The starting design was a nanobody (VHH) modelled against the mitochondrial 10 kDa heat shock protein. All structures and binding outcomes described here were computed, not measured.

Target sequence: IKFLPLFDRVLVERFTAETVTKGGIMLPEKSQGKVLQATVVAVGPGSVTQKGEIHPVSVKVGEKVLLPEYGGTKVILDDKDYFLFRDADILGKYVE

Starting nanobody: QVQLAETGGGLVQPGGARTLSCAASESISSLHSMGWYRQAPGKPRELVAEITKYGRATYGDSLKGRFTISRDNAANTVNLQMNNLAPEDTALYYCNARWASEYLLTTYWGQGTQVTVSS

Modelled complex:
């Protein structure tokens, strides 16, 4: 399947929560809180300004980002979970 | 249009080991991720292992510790080492790849290779 985000939407892949410590011990369920770090896997072309200009999204494919605790839309693509956020809702990106 | 070719399937005795290999028609360093899924008859397809081009590997819940995924950039393959195989590991094993262009995420699947663990 192919997926193209529209407008200022950004498709991300959340990091996998670690369920096992380095020693191989399973973590308790409550220690597996929502993972807020993600990798950008696709971006929309951006939003259209009142003058008809394209305002591109602020992130690029491959960048690591910090997501809000709330929001986003889950998208399942070929048996894998992805999440769709508006550009403005992404809290930041990690550089270098 | 990435083409994927699985090899390494076949019959194996319980407790045995086997390595599956997946060759890609494109450089694996340019793919966002490659991985292995499996499907036994009458069951949904499930993740076995996946590795991203950034080096992060993810495993199915029941498979951690027995299966190891790795990349071989020189051979342009992604390999799945399976140890201590049991009859419940009998399935059709699919290679997949996910390609992330700037605007498009695309998933490719191989034809699958059968692994049969006979009791």
């Amino acid at each position: 399947i192919k997926f193209l985000p529209l407008f200022d939407r950004v498709l991300v892949e959340r990091f996998t929560a670690e369920t096992v410590t380095k020693g191989g011990i399973m973590l308790p369920e409550k220690s597996q809180g929502k993972v807020l770090q993600a990798t950008v896997v696709a971006v929309g072309p951006g939003s259209v300004t009142q003058k008809g200009e394209i305002h591109p999204v602020s992130v690029k494919v491959g960048e690591k980002v910090l997501l809000p605790e709330y929001g986003g839309t889950k998208v399942i693509l070929d048996d894998k979970d992805y999440f769709l956020f508006r550009d403005a809702d992404i809290l930041g990106k990690y550089v270098e | 249009q990435v083409q994927l070719a699985e090899t390494g399937g076949g019959l194996v005795q319980p407790g045995g080991a086997r390595t599956l290999s997946c060759a890609a028609s494109e450089s694996i360093s340019s793919l966002h991720s490659m991985g292995w899924y499996r499907q036994a008859p009458g069951k949904p397809r499930e993740l076995v292992a996946e590795i991203t081009k950034y080096g992060r590997a993810t495993y199915g819940d029941s498979l951690k510790g027995r299966f190891t995924i790795s990349r071989d950039n020189a051979a342009n393959t992604v390999n799945l080492q399976m140890n201590n195989l049991a009859p419940e590991d009998t399935a059709l094993y699919y290679c997949n790849a996910r390609w992330a262009s700037e605007y498009l995420l695309t998933t490719y699947w191989g034809q699958g290779t059968q692994v049969t663990v006979s009791s």

Residues were numbered sequentially along each chain, not by an antibody scheme. The binder's CDR3 lay along target strands, with backbone hydrogen bonds from Glu102, Leu105 and Thr107 to target Val43, Phe3 and Ile1, respectively. Binder Tyr37, Arg45, Glu50, Arg98 and Trp109 gathered around target Asp78, Asp79 and Lys80, while binder His32, Arg56 and Thr58 met target Glu13, Phe15 and Thr16. Each trial mutated the best design so far, termed the template.

## Trial 1

The effect of R56T, R98K and T106Y on predicted binding, judged against the template, was a large reduction. In the template, Arg56 rested on target Phe15 and Thr106 on target Lys2, while Arg98 hydrogen-bonded to the target's Tyr82 and the backbone of its Leu77 and Asp78. The variant could not be placed reliably. Lysine may have failed to reproduce arginine's spread of hydrogen bonds, although that mutation was not isolated.

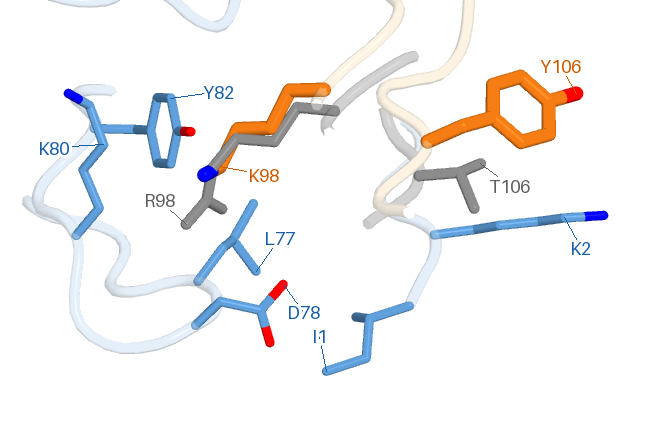
R98K and T106Y are shown with target Lys2, Leu77, Asp78 and Tyr82, with old side chains gray, new ones orange and target residues blue. In every panel, a dashed line is a polar contact in that particular model; the description keeps to bonds found in a majority of the models.

## Trial 2

With T58Y, R98S and Y103L, predicted binding deteriorated sharply. Binder Thr58 had hydrogen-bonded to target Thr16, and Tyr103 had lain against target Val43 and Gly44. No dependable complex emerged. Serine was probably too short to make the bonds of Arg98, but any of the mutations could have contributed.

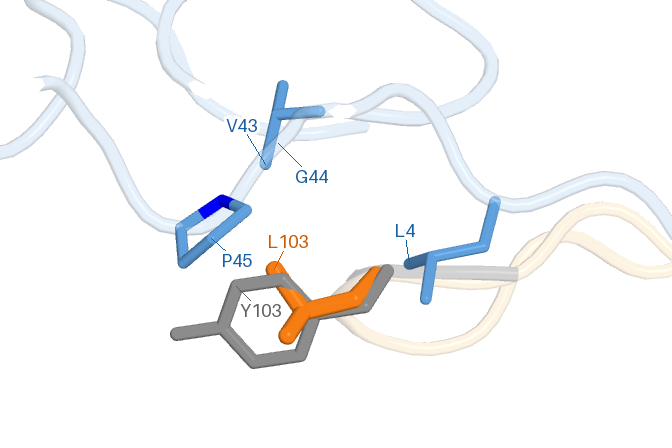
Y103L is shown with target Leu4, Val43, Gly44 and Pro45.

## Trial 3

The binder was altered by E50Q, R56L and L105W, and its modelled grip was greatly loosened. Binder Glu50 had formed a salt bridge with target Lys80, and Leu105 had nestled against target Leu11, Val41 and Tyr82. The variant's position was uncertain. Loss of the charge and crowding by tryptophan were both plausible causes, inseparable here from the mutation at 56.

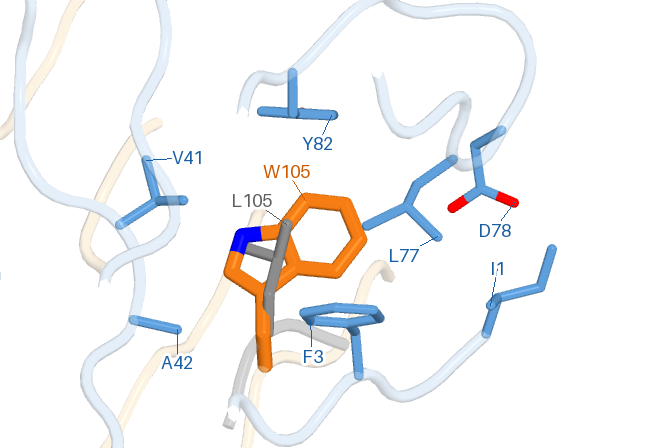
L105W is shown with target Phe3, Val41, Leu77 and Tyr82.

## Trial 4

For Y54W, the predicted binding outlook was strongly negative. Tyr54, in the binder's CDR2, had only grazed target Thr39 and Gly62, yet the variant had no convincing placement. Such light contacts did not explain the loss, though the broader indole ring may have lacked room.

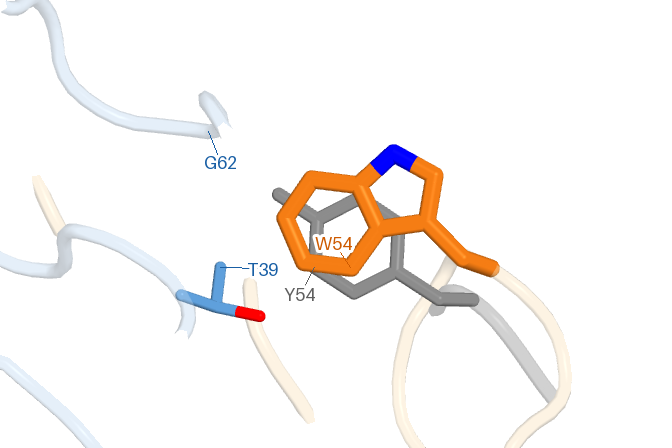
Y54W is shown with target Thr39 and Gly62.

## Trial 5

The computed binding call for S101R was a gain. Ser101, in the binder's CDR3, had brushed target Val41 and Val61, and arginine added only a glancing contact with target Ala42. Elsewhere, binder Arg98 no longer held its positive charge close to that of target Lys80, so relief of repulsion may have helped indirectly. S101R was carried into the template.

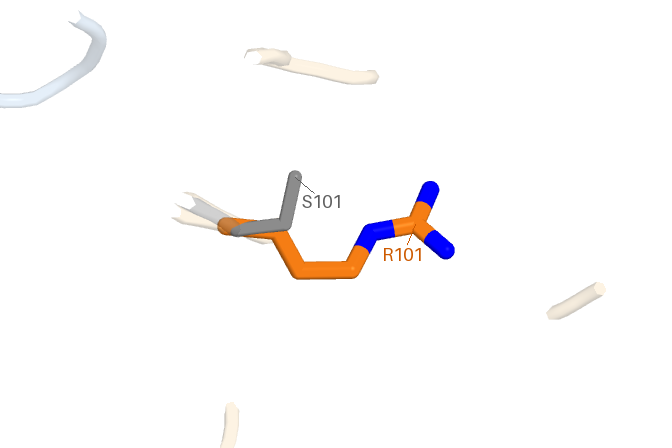
S101R is shown, with no target residue near enough to be drawn.

## Trial 6

The effect of H32F on predicted binding was a steep reduction. His32, in the binder's CDR1, had hydrogen-bonded to target Glu13 and leaned on target Val41. Phenylalanine kept a flat ring but lacked histidine's polar nitrogens, which may explain why the variant found no well-defined position.

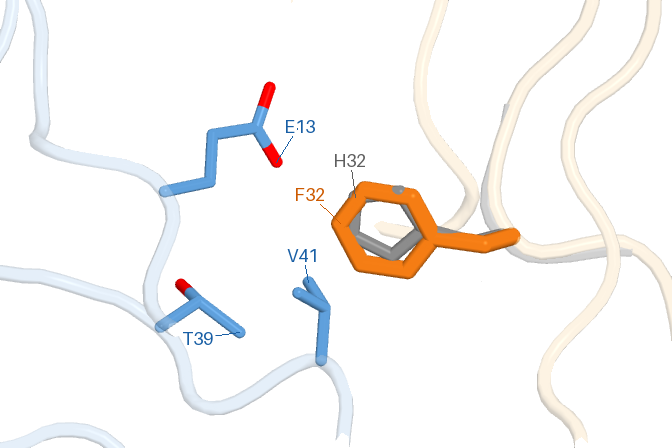
H32F is overlaid on the template's pose with target Glu13, Thr39 and Val41.

## Trial 7

With E102R, modelled binding deteriorated severely relative to the template. Binder Glu102 had paired with target Val43 through the backbone, a bond that arginine could in principle also make. The contacts therefore did not explain the absence of a credible complex, although reversing the charge beside binder Arg101 may have unsettled CDR3.

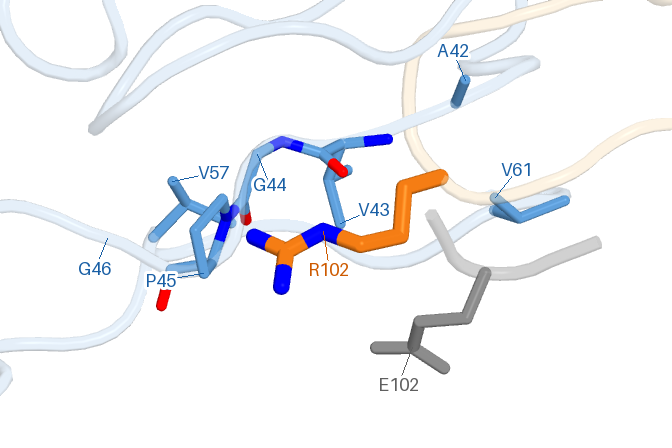
E102R is overlaid on the template's pose with target Val43, Pro45 and Val61.

## Trial 8

The binder was altered by E50H, which loosened its predicted grip considerably. In CDR2, Glu50 had sat near the like charge of target Glu13 while forming its salt bridge with target Lys80. The variant's placement was unreliable, suggesting that the attraction to Lys80 was worth more than any repulsion histidine removed.

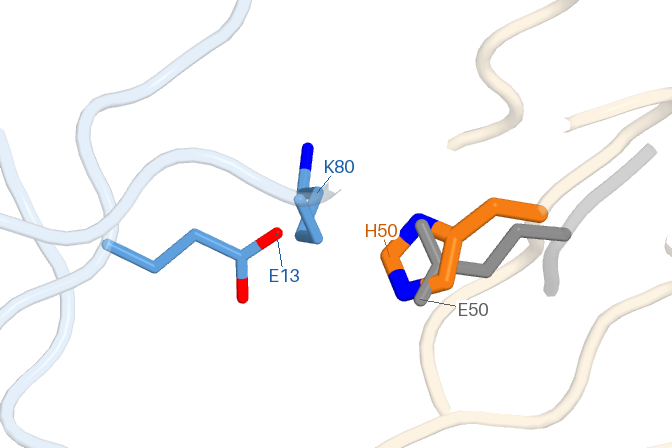
E50H is shown with target Glu13 and Lys80.

## Trial 9

The computed outlook for L105D was strongly negative. Binder Leu105 had covered the hydrophobic patch of target Leu11, Val41 and Tyr82, and no trustworthy pose remained with aspartate. Burying a carboxylate there would probably have stripped away its water without supplying a compensating charge.

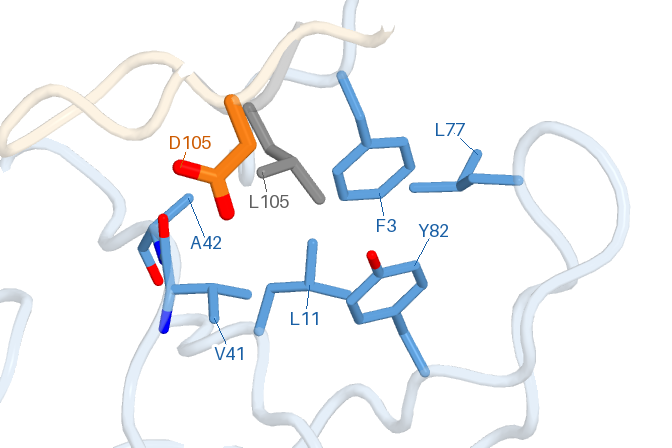
L105D is overlaid on the template's pose with target Phe3, Leu11, Val41 and Tyr82.

## Trial 10

The predicted binding call for R98K, Y103N and T107E was a heavy loss. In the template, Tyr103 lay along target Val43, Gly44 and Pro45, and both Arg98 and Thr107 hydrogen-bonded to target Asp78. The variant could not be positioned with confidence. Glutamate at 107 may have repelled Asp78, though the other mutations also removed contacting side chains.

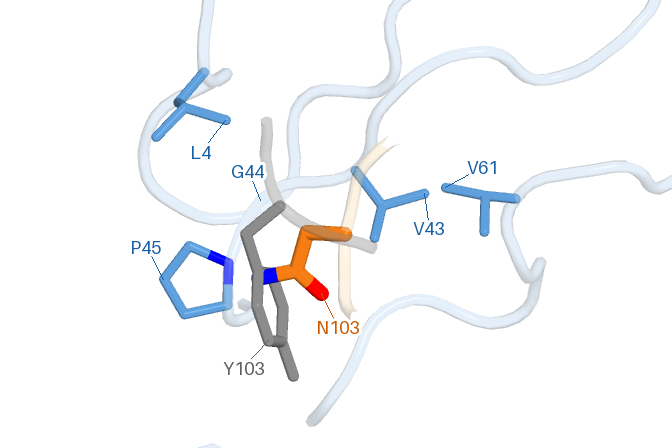
Y103N is shown with target Val43, Gly44 and Pro45.

## Trial 11

The effect of A57I on predicted binding was an improvement. Neither alanine nor isoleucine at this CDR2 position kept a lasting contact with the target, so the interface offered no explanation. The larger, branched side chain may have steadied the binder's own structure. A57I joined S101R in the template.

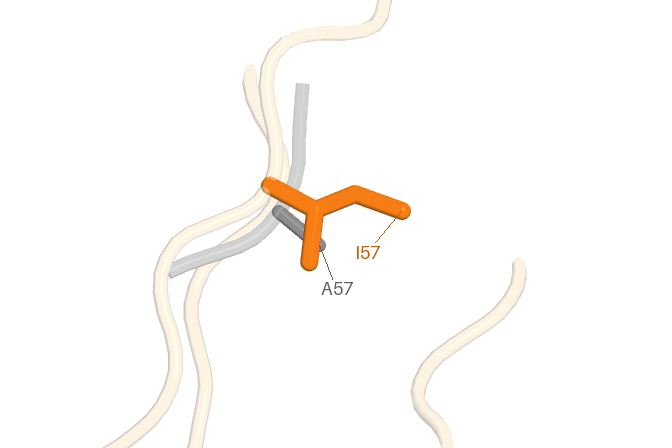
A57I is shown, with no target residue near enough to be drawn.

## Trial 12

With E50W, R56Y and E102F, computed binding deteriorated drastically. Aromatic rings replaced the binder residues facing target Lys80, Phe15 and Val43, and the complex became ill-defined. Single mutations at 50 and 102 had each been very damaging, so either position could have accounted for the result.

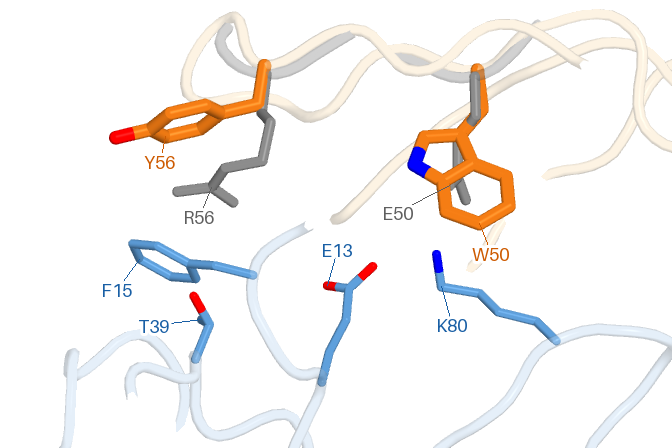
E50W and R56Y are overlaid on the template's pose with target Glu13, Phe15 and Lys80.

## Trial 13

The binder was altered by R56H, and its predicted grip stayed about as it was. Binder Arg56 had rested on target Phe15, whereas histidine lay against target Thr19. One peripheral contact apparently substituted for another, and the template kept arginine.

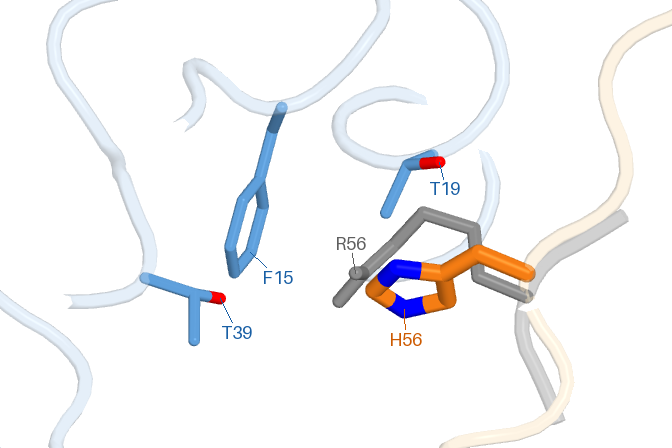
R56H is shown with target Phe15, Thr19 and Thr39.

## Trial 14

For Y54V, the modelled binding outlook was roughly neutral. In this template Tyr54 rested against target Thr39, while valine made no persistent contact. The ring thus appeared dispensable, and the position seemed to tolerate shrinking better than the bulk of tryptophan. The mutation was not carried forward.

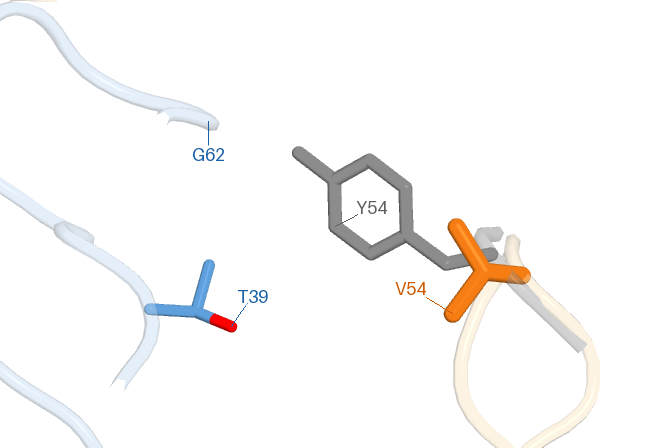
Y54V is shown with target Thr39 and Gly62.

## Trial 15

The computed call for E102Y was a large loss of binding. Binder Glu102 had bonded to the backbone of target Val43, and the tyrosine variant gave no reliable arrangement. Because a neutral replacement was harmful too, charge reversal alone could not explain this position. Glutamate's own charge or shape probably mattered.

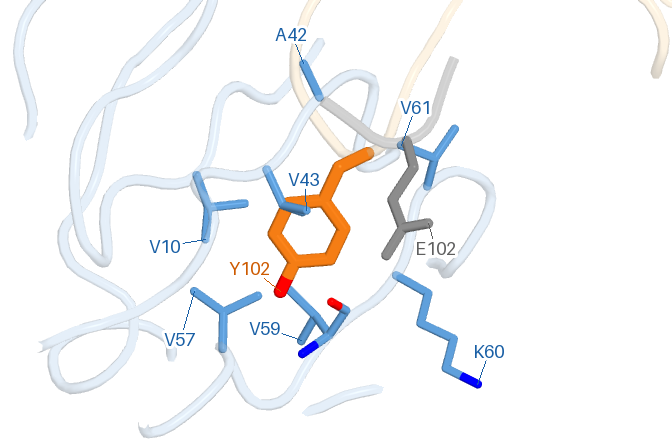
E102Y is overlaid on the template's pose with target Val43, Lys60 and Val61.

## Trial 16

The effect of L105I on predicted binding was a large reduction. Isoleucine matched leucine in size and hydrophobicity but branched nearer the backbone, and the variant could not be seated with any certainty. Together with the aspartate and tryptophan variants, this suggested that target Leu11, Val41 and Tyr82 selected for shape as well as nonpolar character.

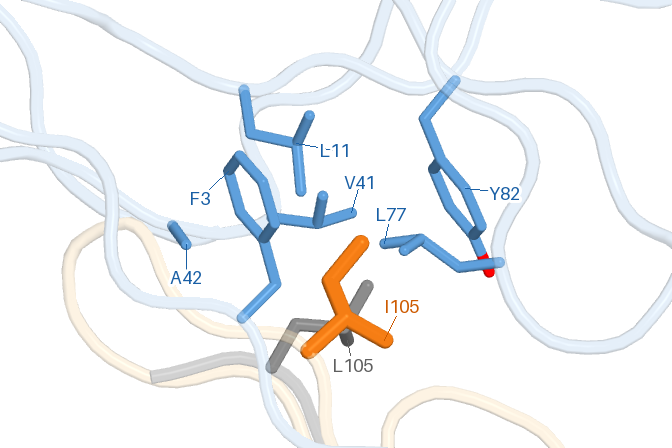
L105I is overlaid on the template's pose with target Phe3, Leu11, Val41 and Tyr82.

## Trial 17

With Y54K, Y103R and L104E, predicted binding improved greatly relative to the template. Binder Lys54 exchanged tyrosine's contact with target Thr39 for a hydrogen bond to the backbone of target Gly62. Binder Arg103 stayed against target Pro45 but left Val43 and Gly44. Binder Glu104 gave up leucine's contact with target Phe3, remained against target Lys2 and Leu4, and added a salt bridge to Lys2. Binder Glu102 also gained contact with target Val61.

Long, charged side chains may have suited these sites by reaching polar partners or lying along the surface with their nonpolar stems. No mutation could be credited alone, and all were retained.

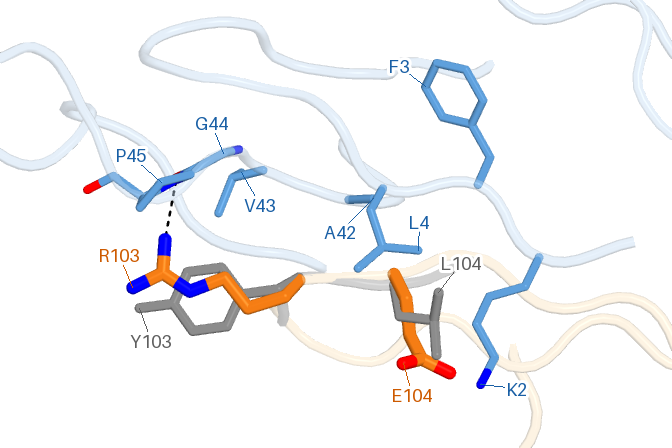
Y103R and L104E are shown with target Lys2, Leu4, Val43 and Pro45.

## Final design and target preferences

The best design came from trial 17 and carried Y54K, A57I, S101R, Y103R and L104E. It was predicted to bind far better than the starting design, with a confidently modelled interface.

Final nanobody: QVQLAETGGGLVQPGGARTLSCAASESISSLHSMGWYRQAPGKPRELVAEITKKGRITYGDSLKGRFTISRDNAANTVNLQMNNLAPEDTALYYCNARWARERELTTYWGQGTQVTVSS

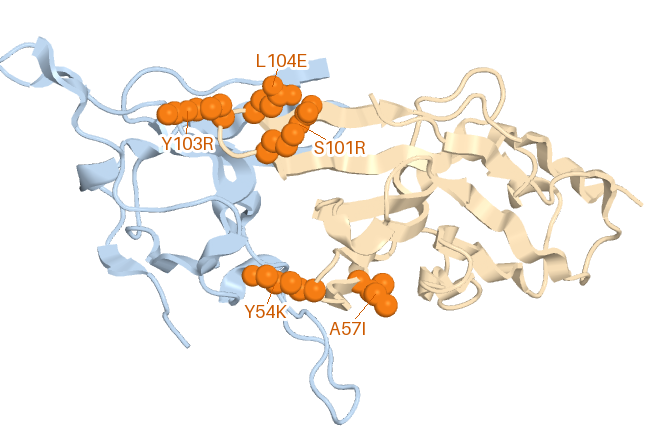
The final complex is shown with the target pale blue, the binder pale orange and side chains that differ from the start as orange spheres.

The predictions favored a binder whose CDR3 paired with the target backbone through positions 102, 105 and 107. Single mutations pointed to leucine at 105 for the hydrophobic patch, a hydrogen-bonding histidine at 32 for target Glu13, an acid at 50 for target Lys80, and glutamate at 102. Binder Arg98 and Thr107 also appeared worth keeping for their hydrogen bonds around target Asp78, although they were mutated only in combinations.

Predicted gains lay around this core. Lysine at 54, arginine at 103 and glutamate at 104, the last facing target Lys2, were favored as a set, while Arg101 and Ile57 each helped the binder with little or no direct contact. The predictions disfavored tryptophan at 54, phenylalanine at 32, removal of the acids at 50 or 102, and every replacement tried for Leu105, even its isomer.